Engineer: The target is a response regulatory domain-containing protein from the Cyanobacteriota/Melainabacteria group, and the binder is a nanobody.

Target sequence: MAKKILIIEDYPATSKMIADILELEGFEAVIEPDGITGLKKAAEEKPDLILLDIMLPGMDGLEVCTALKTDPRTKTIPIIILSVKASNEEIKAGLDCGAEDYITKPFEPLQLIEAVKKYLI

Starting nanobody: QVQLQESGGGLVQAGGSLRLSCAASGSISRFDFMGWYRQAPGKQRELVAVIWIGGTLYADSVKGRFTISRDNAKNTVYLQMDSLRPEDTAVYYCNADRIGPPRGNYWGQGTQVTVSS

Where do they meet?

Analyst: On a mostly helical surface of the target, where nonpolar I36, L39 and A67 lie among charged K40, E44, E63, D71 and R73. Numbering is sequential along each chain and follows no antibody scheme. All structures and binding outcomes here are computed predictions, with nothing measured experimentally.

Engineer: Call the best design so far the reference. In the binder, CDR1's D32 forms a salt bridge with target R73, and CDR2's I53 rests against target P72. Would a mutant with D32W and I53K bind less well?

Analyst: Yes, far less well, in the prediction. It has no reliable pose. Losing the salt bridge and adding a positive charge could both hurt, but their effects cannot be separated.

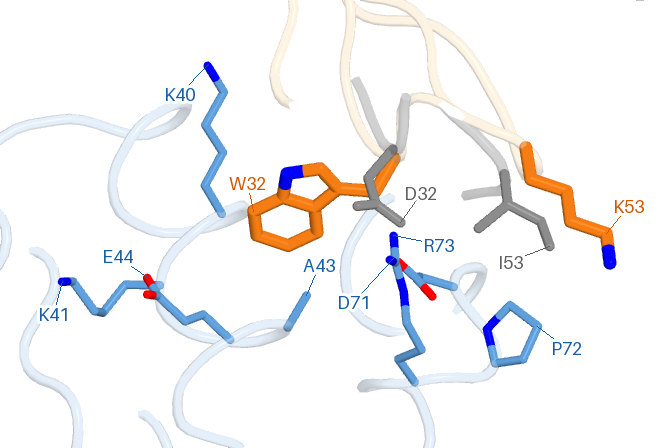
D32W and I53K laid onto the earlier design's pose, with old side chains gray, new ones orange, and target residues, including P72 and R73, blue. The close-ups each come from a single predicted structure, whose polar contacts are dashed; the description keeps to bonds found in a majority of the models.

Engineer: W52 in CDR2 contacts target L39 and A67 and hydrogen-bonds to target D71. Were the binder to carry W52Y, plus D32N at the salt bridge, how would it fare?

Analyst: Likely far worse than the reference. No dependable placement emerges. The lost negative charge is one suspect, though either mutation could be responsible.

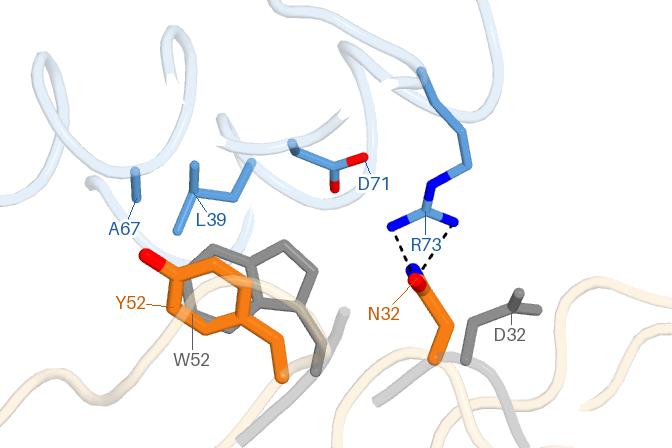
W52Y and D32N with target L39, A67, D71 and R73.

Engineer: Does W52F alone, replacing that same tryptophan, improve binding, or is it a liability?

Analyst: It improves predicted binding and becomes the reference. Phenylalanine keeps target L39 and A67 but gives up the hydrogen bond, while binder I53 gains contact with target D71. A smaller aromatic ring apparently serves this nonpolar patch well.

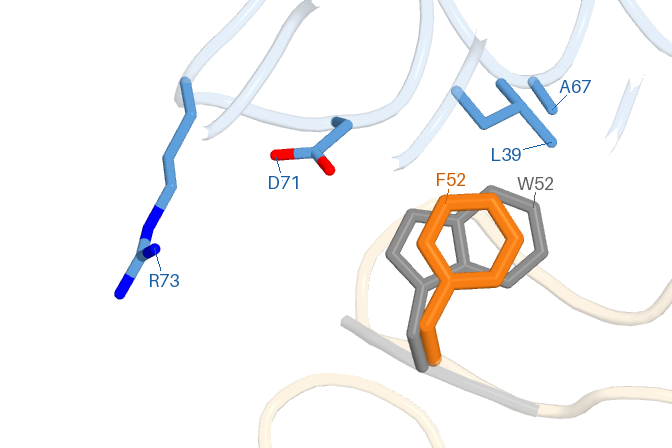
W52F with target L39, A67 and D71.

Engineer: G54 in CDR2 only grazes target A67, T70 and D71. Is binding increased, decreased or unchanged with G54L?

Analyst: Sharply decreased, as modelled, with no trustworthy pose. The loop may need glycine's small size or backbone freedom.

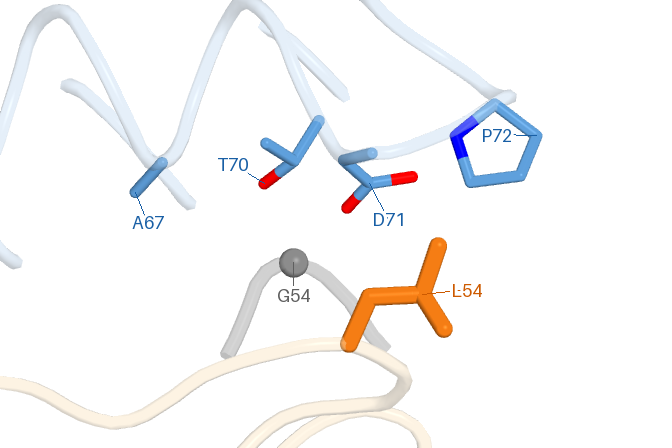
G54L with target A67, T70, D71 and P72.

Engineer: Binder D32 lies against target R73 and still pairs with its charge. Would D32N by itself weaken binding?

Analyst: Yes, greatly, according to the prediction, and the pose becomes uncertain. Asparagine is similar in shape but neutral, so charge probably matters here. The earlier double mutant therefore says little about W52Y.

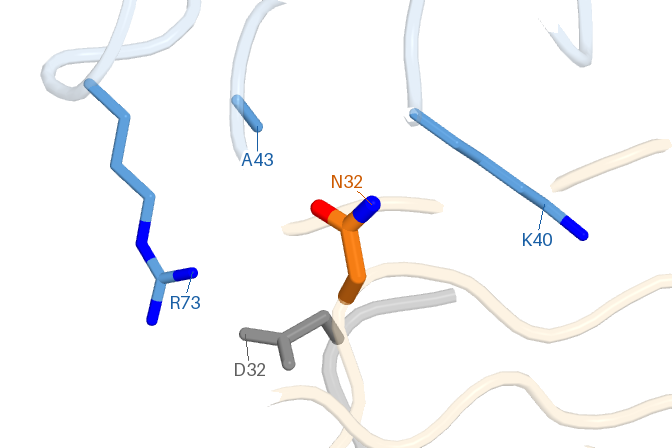
D32N laid onto the earlier design's pose, with target K40, A43 and R73.

Engineer: I99 in CDR3 sits against target A43 and E44. How would the binder fare with I99F?

Analyst: Likely worse than the reference. The ring keeps both contacts and adds target K40 and R73, but binder R103 loses its packing against target E44. The extra bulk may fit poorly here.

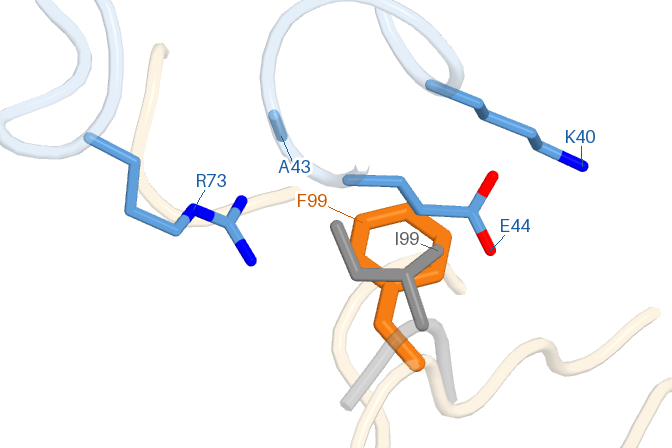
I99F with target K40, A43, E44 and R73.

Engineer: Y58 in CDR2 just brushes target M59. Is Y58L an improvement or a liability?

Analyst: A predicted liability. Leucine makes no consistent contact with the target, but tyrosine makes so little that the contacts hardly explain the loss.

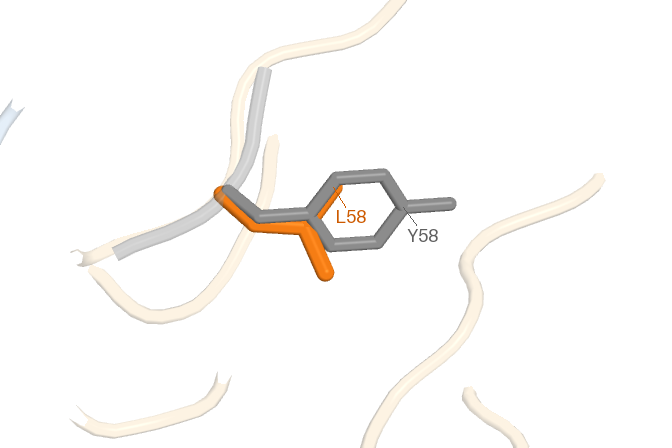
Y58L, with no target residue near enough to be drawn.

Engineer: F33 in CDR1 lies against target L39 and K40. How would you classify the effect of F33L on binding?

Analyst: A large computed decrease. The nanobody has no convincing placement. Leucine is also hydrophobic, so the ring's broad, flat face may be what suits target L39 and the hydrocarbon stretch of K40.

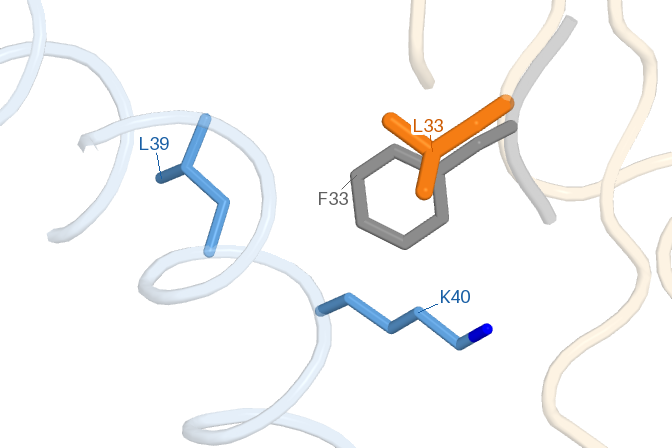
F33L with target L39 and K40.

Engineer: Would D32L, replacing the aspartate paired with target R73, leave the mutant binding less well?

Analyst: Yes, it is expected to bind far less well, again without a reliable pose. Nonpolar bulk seems a poor substitute for attraction to the arginine.

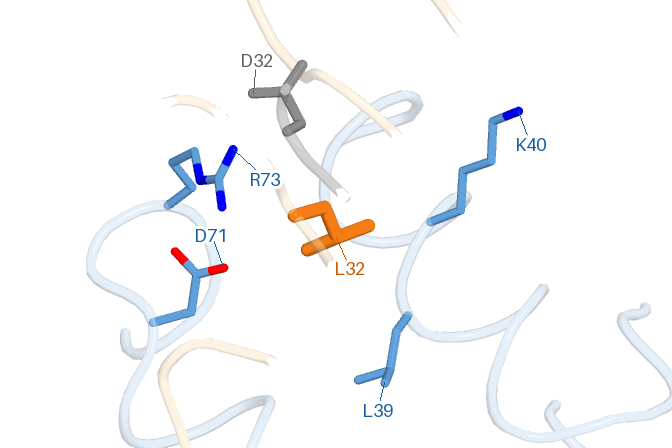
D32L with target L39, K40, D71 and R73.

Engineer: Binder I53 touches target D71 and P72, and binder I99 touches target A43 and E44. How would I53D and I99L fare together?

Analyst: Likely better than the reference, and both are carried forward. L99 now rests on target K40. D53 loses the isoleucine's packing and sits near target D71, a like charge that would normally repel it. The contacts do not readily explain the gain, and neither mutation can take the credit alone.

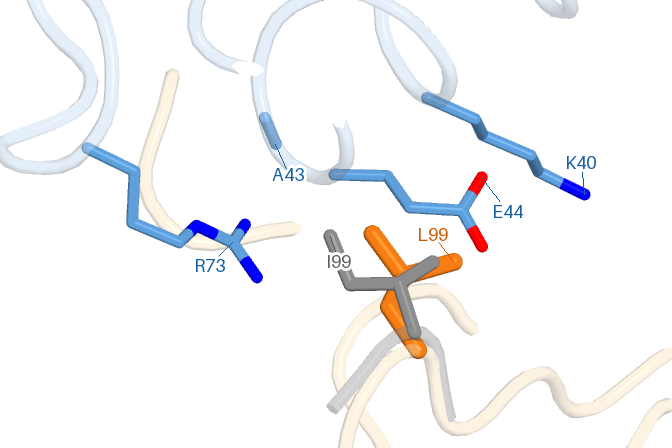
I99L with target K40, A43, E44 and R73.

Engineer: In this reference, binder D32 retains its salt bridge to target R73. Does D32A help or hurt?

Analyst: It hurts predicted binding. Alanine scarcely reaches the arginine, and binder L99 shifts from target K40 to A43. The missing charge pair is again the probable cause.

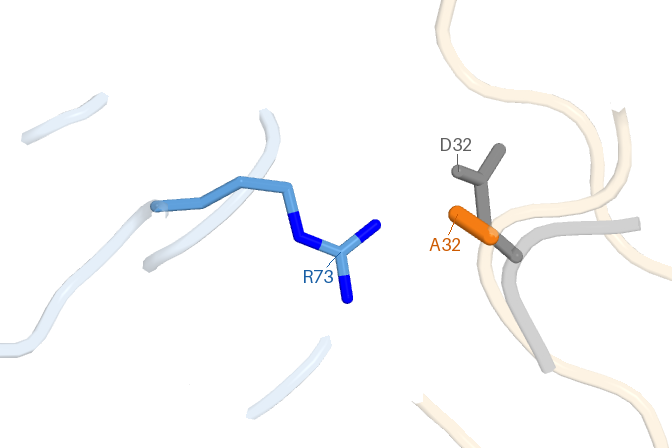
D32A with target R73.

Engineer: Binder F52 covers target L39 and A67. Does F52I raise binding, lower it or leave it unchanged?

Analyst: It lowers modelled binding greatly. Isoleucine only skims target L39, A67 and D71. Binder V50 gains target I36, and binder L57 gains target L39 and V64, but these apparently cannot make up for the ring.

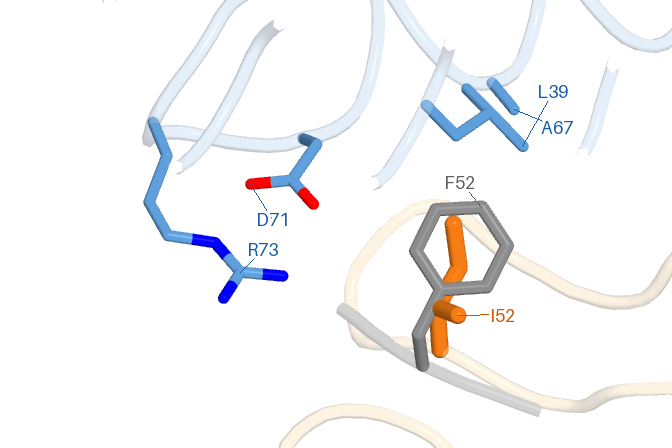
F52I with target L39, A67 and D71.

Engineer: Binder L99 leans on target K40. Would the L99F mutant bind less well than the reference?

Analyst: Yes, the prediction is far worse. Phenylalanine touches target K40, A43 and E44, so wider contact again brings no benefit. This spot seems to suit a smaller aliphatic side chain.

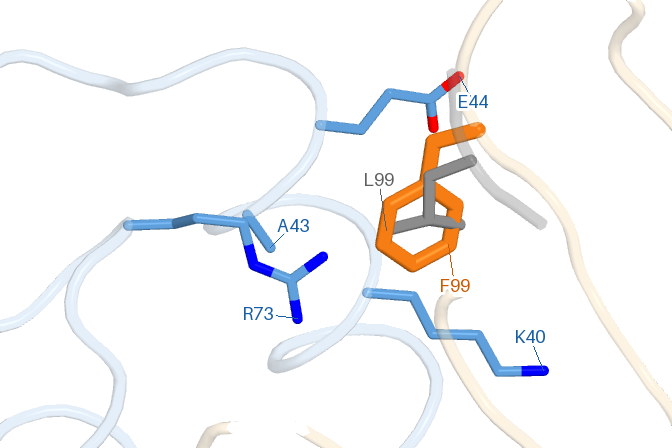
L99F with target K40, A43 and E44.

Engineer: Suppose the binder carries D32A, at the bridge to target R73, with P101S, at a CDR3 proline that has no lasting target contact. How would it fare?

Analyst: Likely far worse than the reference. A32 hardly meets target R73, S101 makes no stable contact, and binder L99 loses target K40. The drop exceeds that for D32A alone, suggesting that the proline helps, perhaps by stiffening the loop.

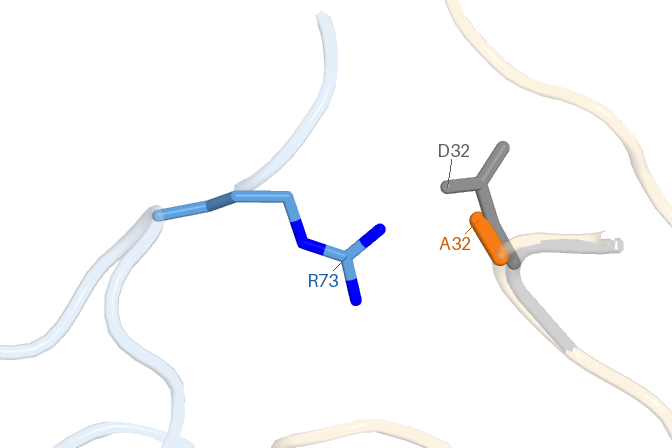
D32A beside target R73.

Engineer: Back at binder F52, which lies over target L39 and A67, does F52L improve binding, or is it a liability?

Analyst: It is predicted to be a serious liability. Leucine only brushes target L39 and D71 and no longer holds A67, though binder L57 picks up target V64. As with isoleucine, an aliphatic side chain seems unable to cover this patch the way a ring does.

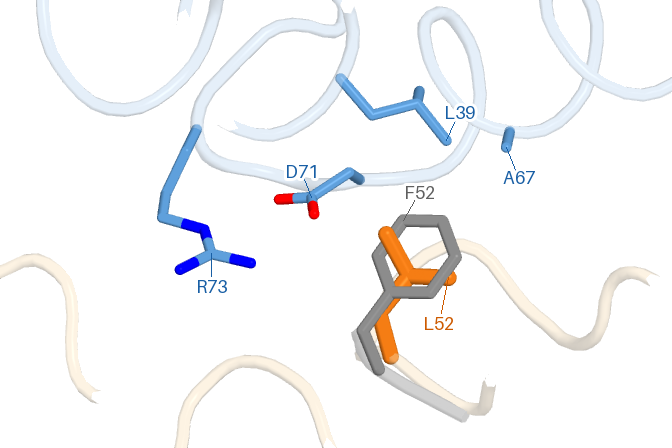
F52L with target L39, A67 and D71.

Engineer: L57 in CDR2 rests against target E63. Is binding increased, decreased or unchanged with L57I?

Analyst: Increased, as computed, and this mutant becomes the reference. Isoleucine keeps target E63 and adds I36. Branching closer to the backbone may position it better against that nonpolar residue.

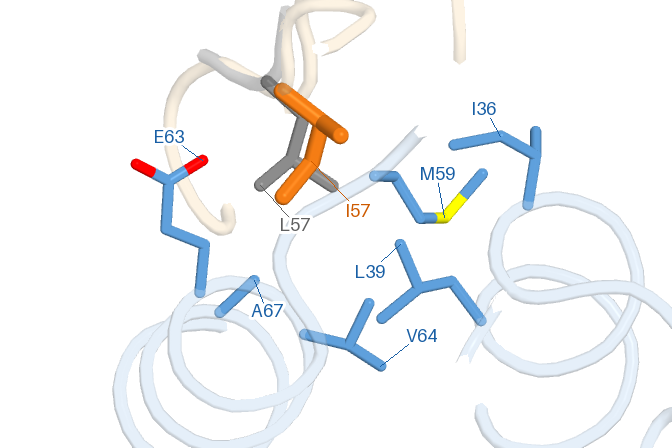
L57I with target I36, L39, E63 and V64.

Engineer: Binder I57 now meets target I36 and E63, and binder L99 meets target K40. Would a mutant with I57Q and L99F bind less well?

Analyst: Yes, it is expected to bind far less well. Q57 contacts target I36, L39, M59 and E63 and hydrogen-bonds to the E63 backbone, while F99 spreads over target K40, A43, E44 and R73. Those added contacts do not explain the loss. L99F is already a large predicted setback alone, so the glutamine's own effect is unclear.

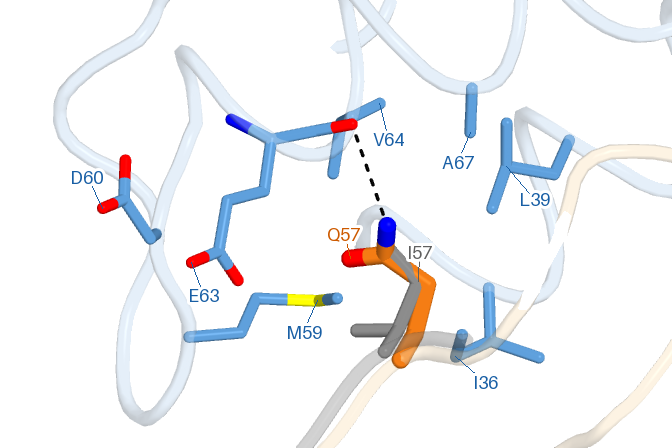
I57Q with target I36, L39, M59 and E63.

Engineer: Binder G54 still lightly touches target A67, T70 and D71. Were this reference to carry G54L, how would it fare?

Analyst: Likely far worse. Leucine settles against target T70, D71 and P72, but binder F52 loses target L39, and binder D53 no longer sits close to target D71. A bulky side chain here may displace CDR2, which would also fit the earlier G54L result.

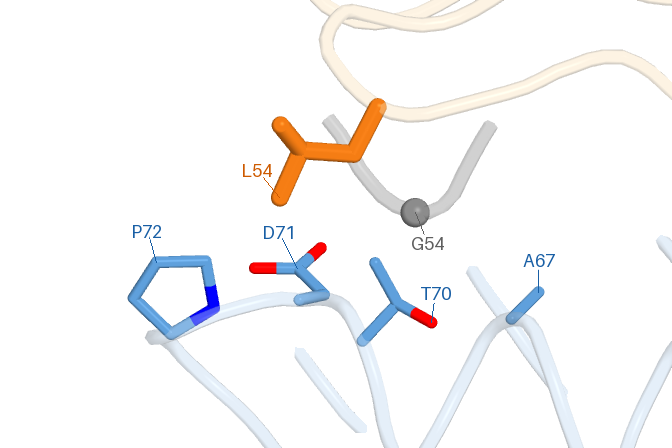
G54L with target A67, T70, D71 and P72.

Engineer: Which design is best overall?

Analyst: The one carrying W52F, I53D, L57I and I99L. It is predicted to bind far better than the starting nanobody, and its interface is modelled with confidence.

Final nanobody: QVQLQESGGGLVQAGGSLRLSCAASGSISRFDFMGWYRQAPGKQRELVAVIFDGGTIYADSVKGRFTISRDNAKNTVYLQMDSLRPEDTAVYYCNADRLGPPRGNYWGQGTQVTVSS

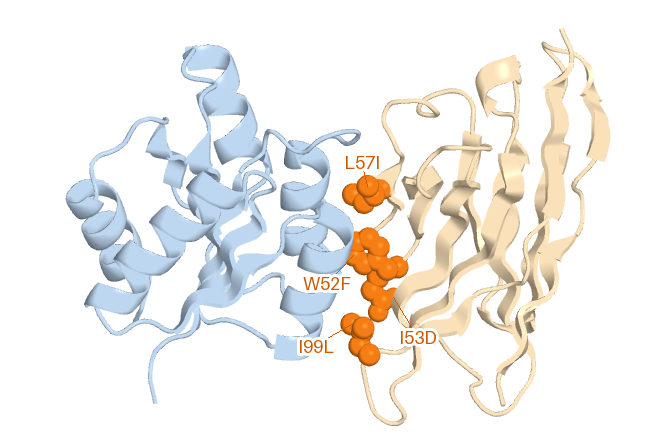
The whole final complex, with the target pale blue, the binder pale orange, and the side chains that differ from the start as orange spheres.

Engineer: What does this target want from a binder?

Analyst: The predictions favor aromatic and aliphatic contacts flanked by complementary charges. Binder position 32 does best as aspartate, paired with target R73. Phenylalanine is preferred at binder 33, against target L39 and K40, and at 52, against target L39 and A67. Isoleucine suits binder 57, beside target I36 and E63, and a medium aliphatic side chain suits 99. Binder D53 and L99 are supported only as a pair.

The final model also has salt bridges from binder K63, D97 and R103 to target E63, K40 and E44, respectively. In the framework, binder L47 meets target I36, and binder D60 hydrogen-bonds to the backbone of target G58 and M59. No mutant probes these binder positions.

The predictions argue against removing the charge at binder 32, aliphatic replacements at 33 or 52, bulk at 54 and phenylalanine at 99. They favor keeping binder Y58, and probably P101, despite little or no target contact. Touching more of the target does not by itself improve predicted binding.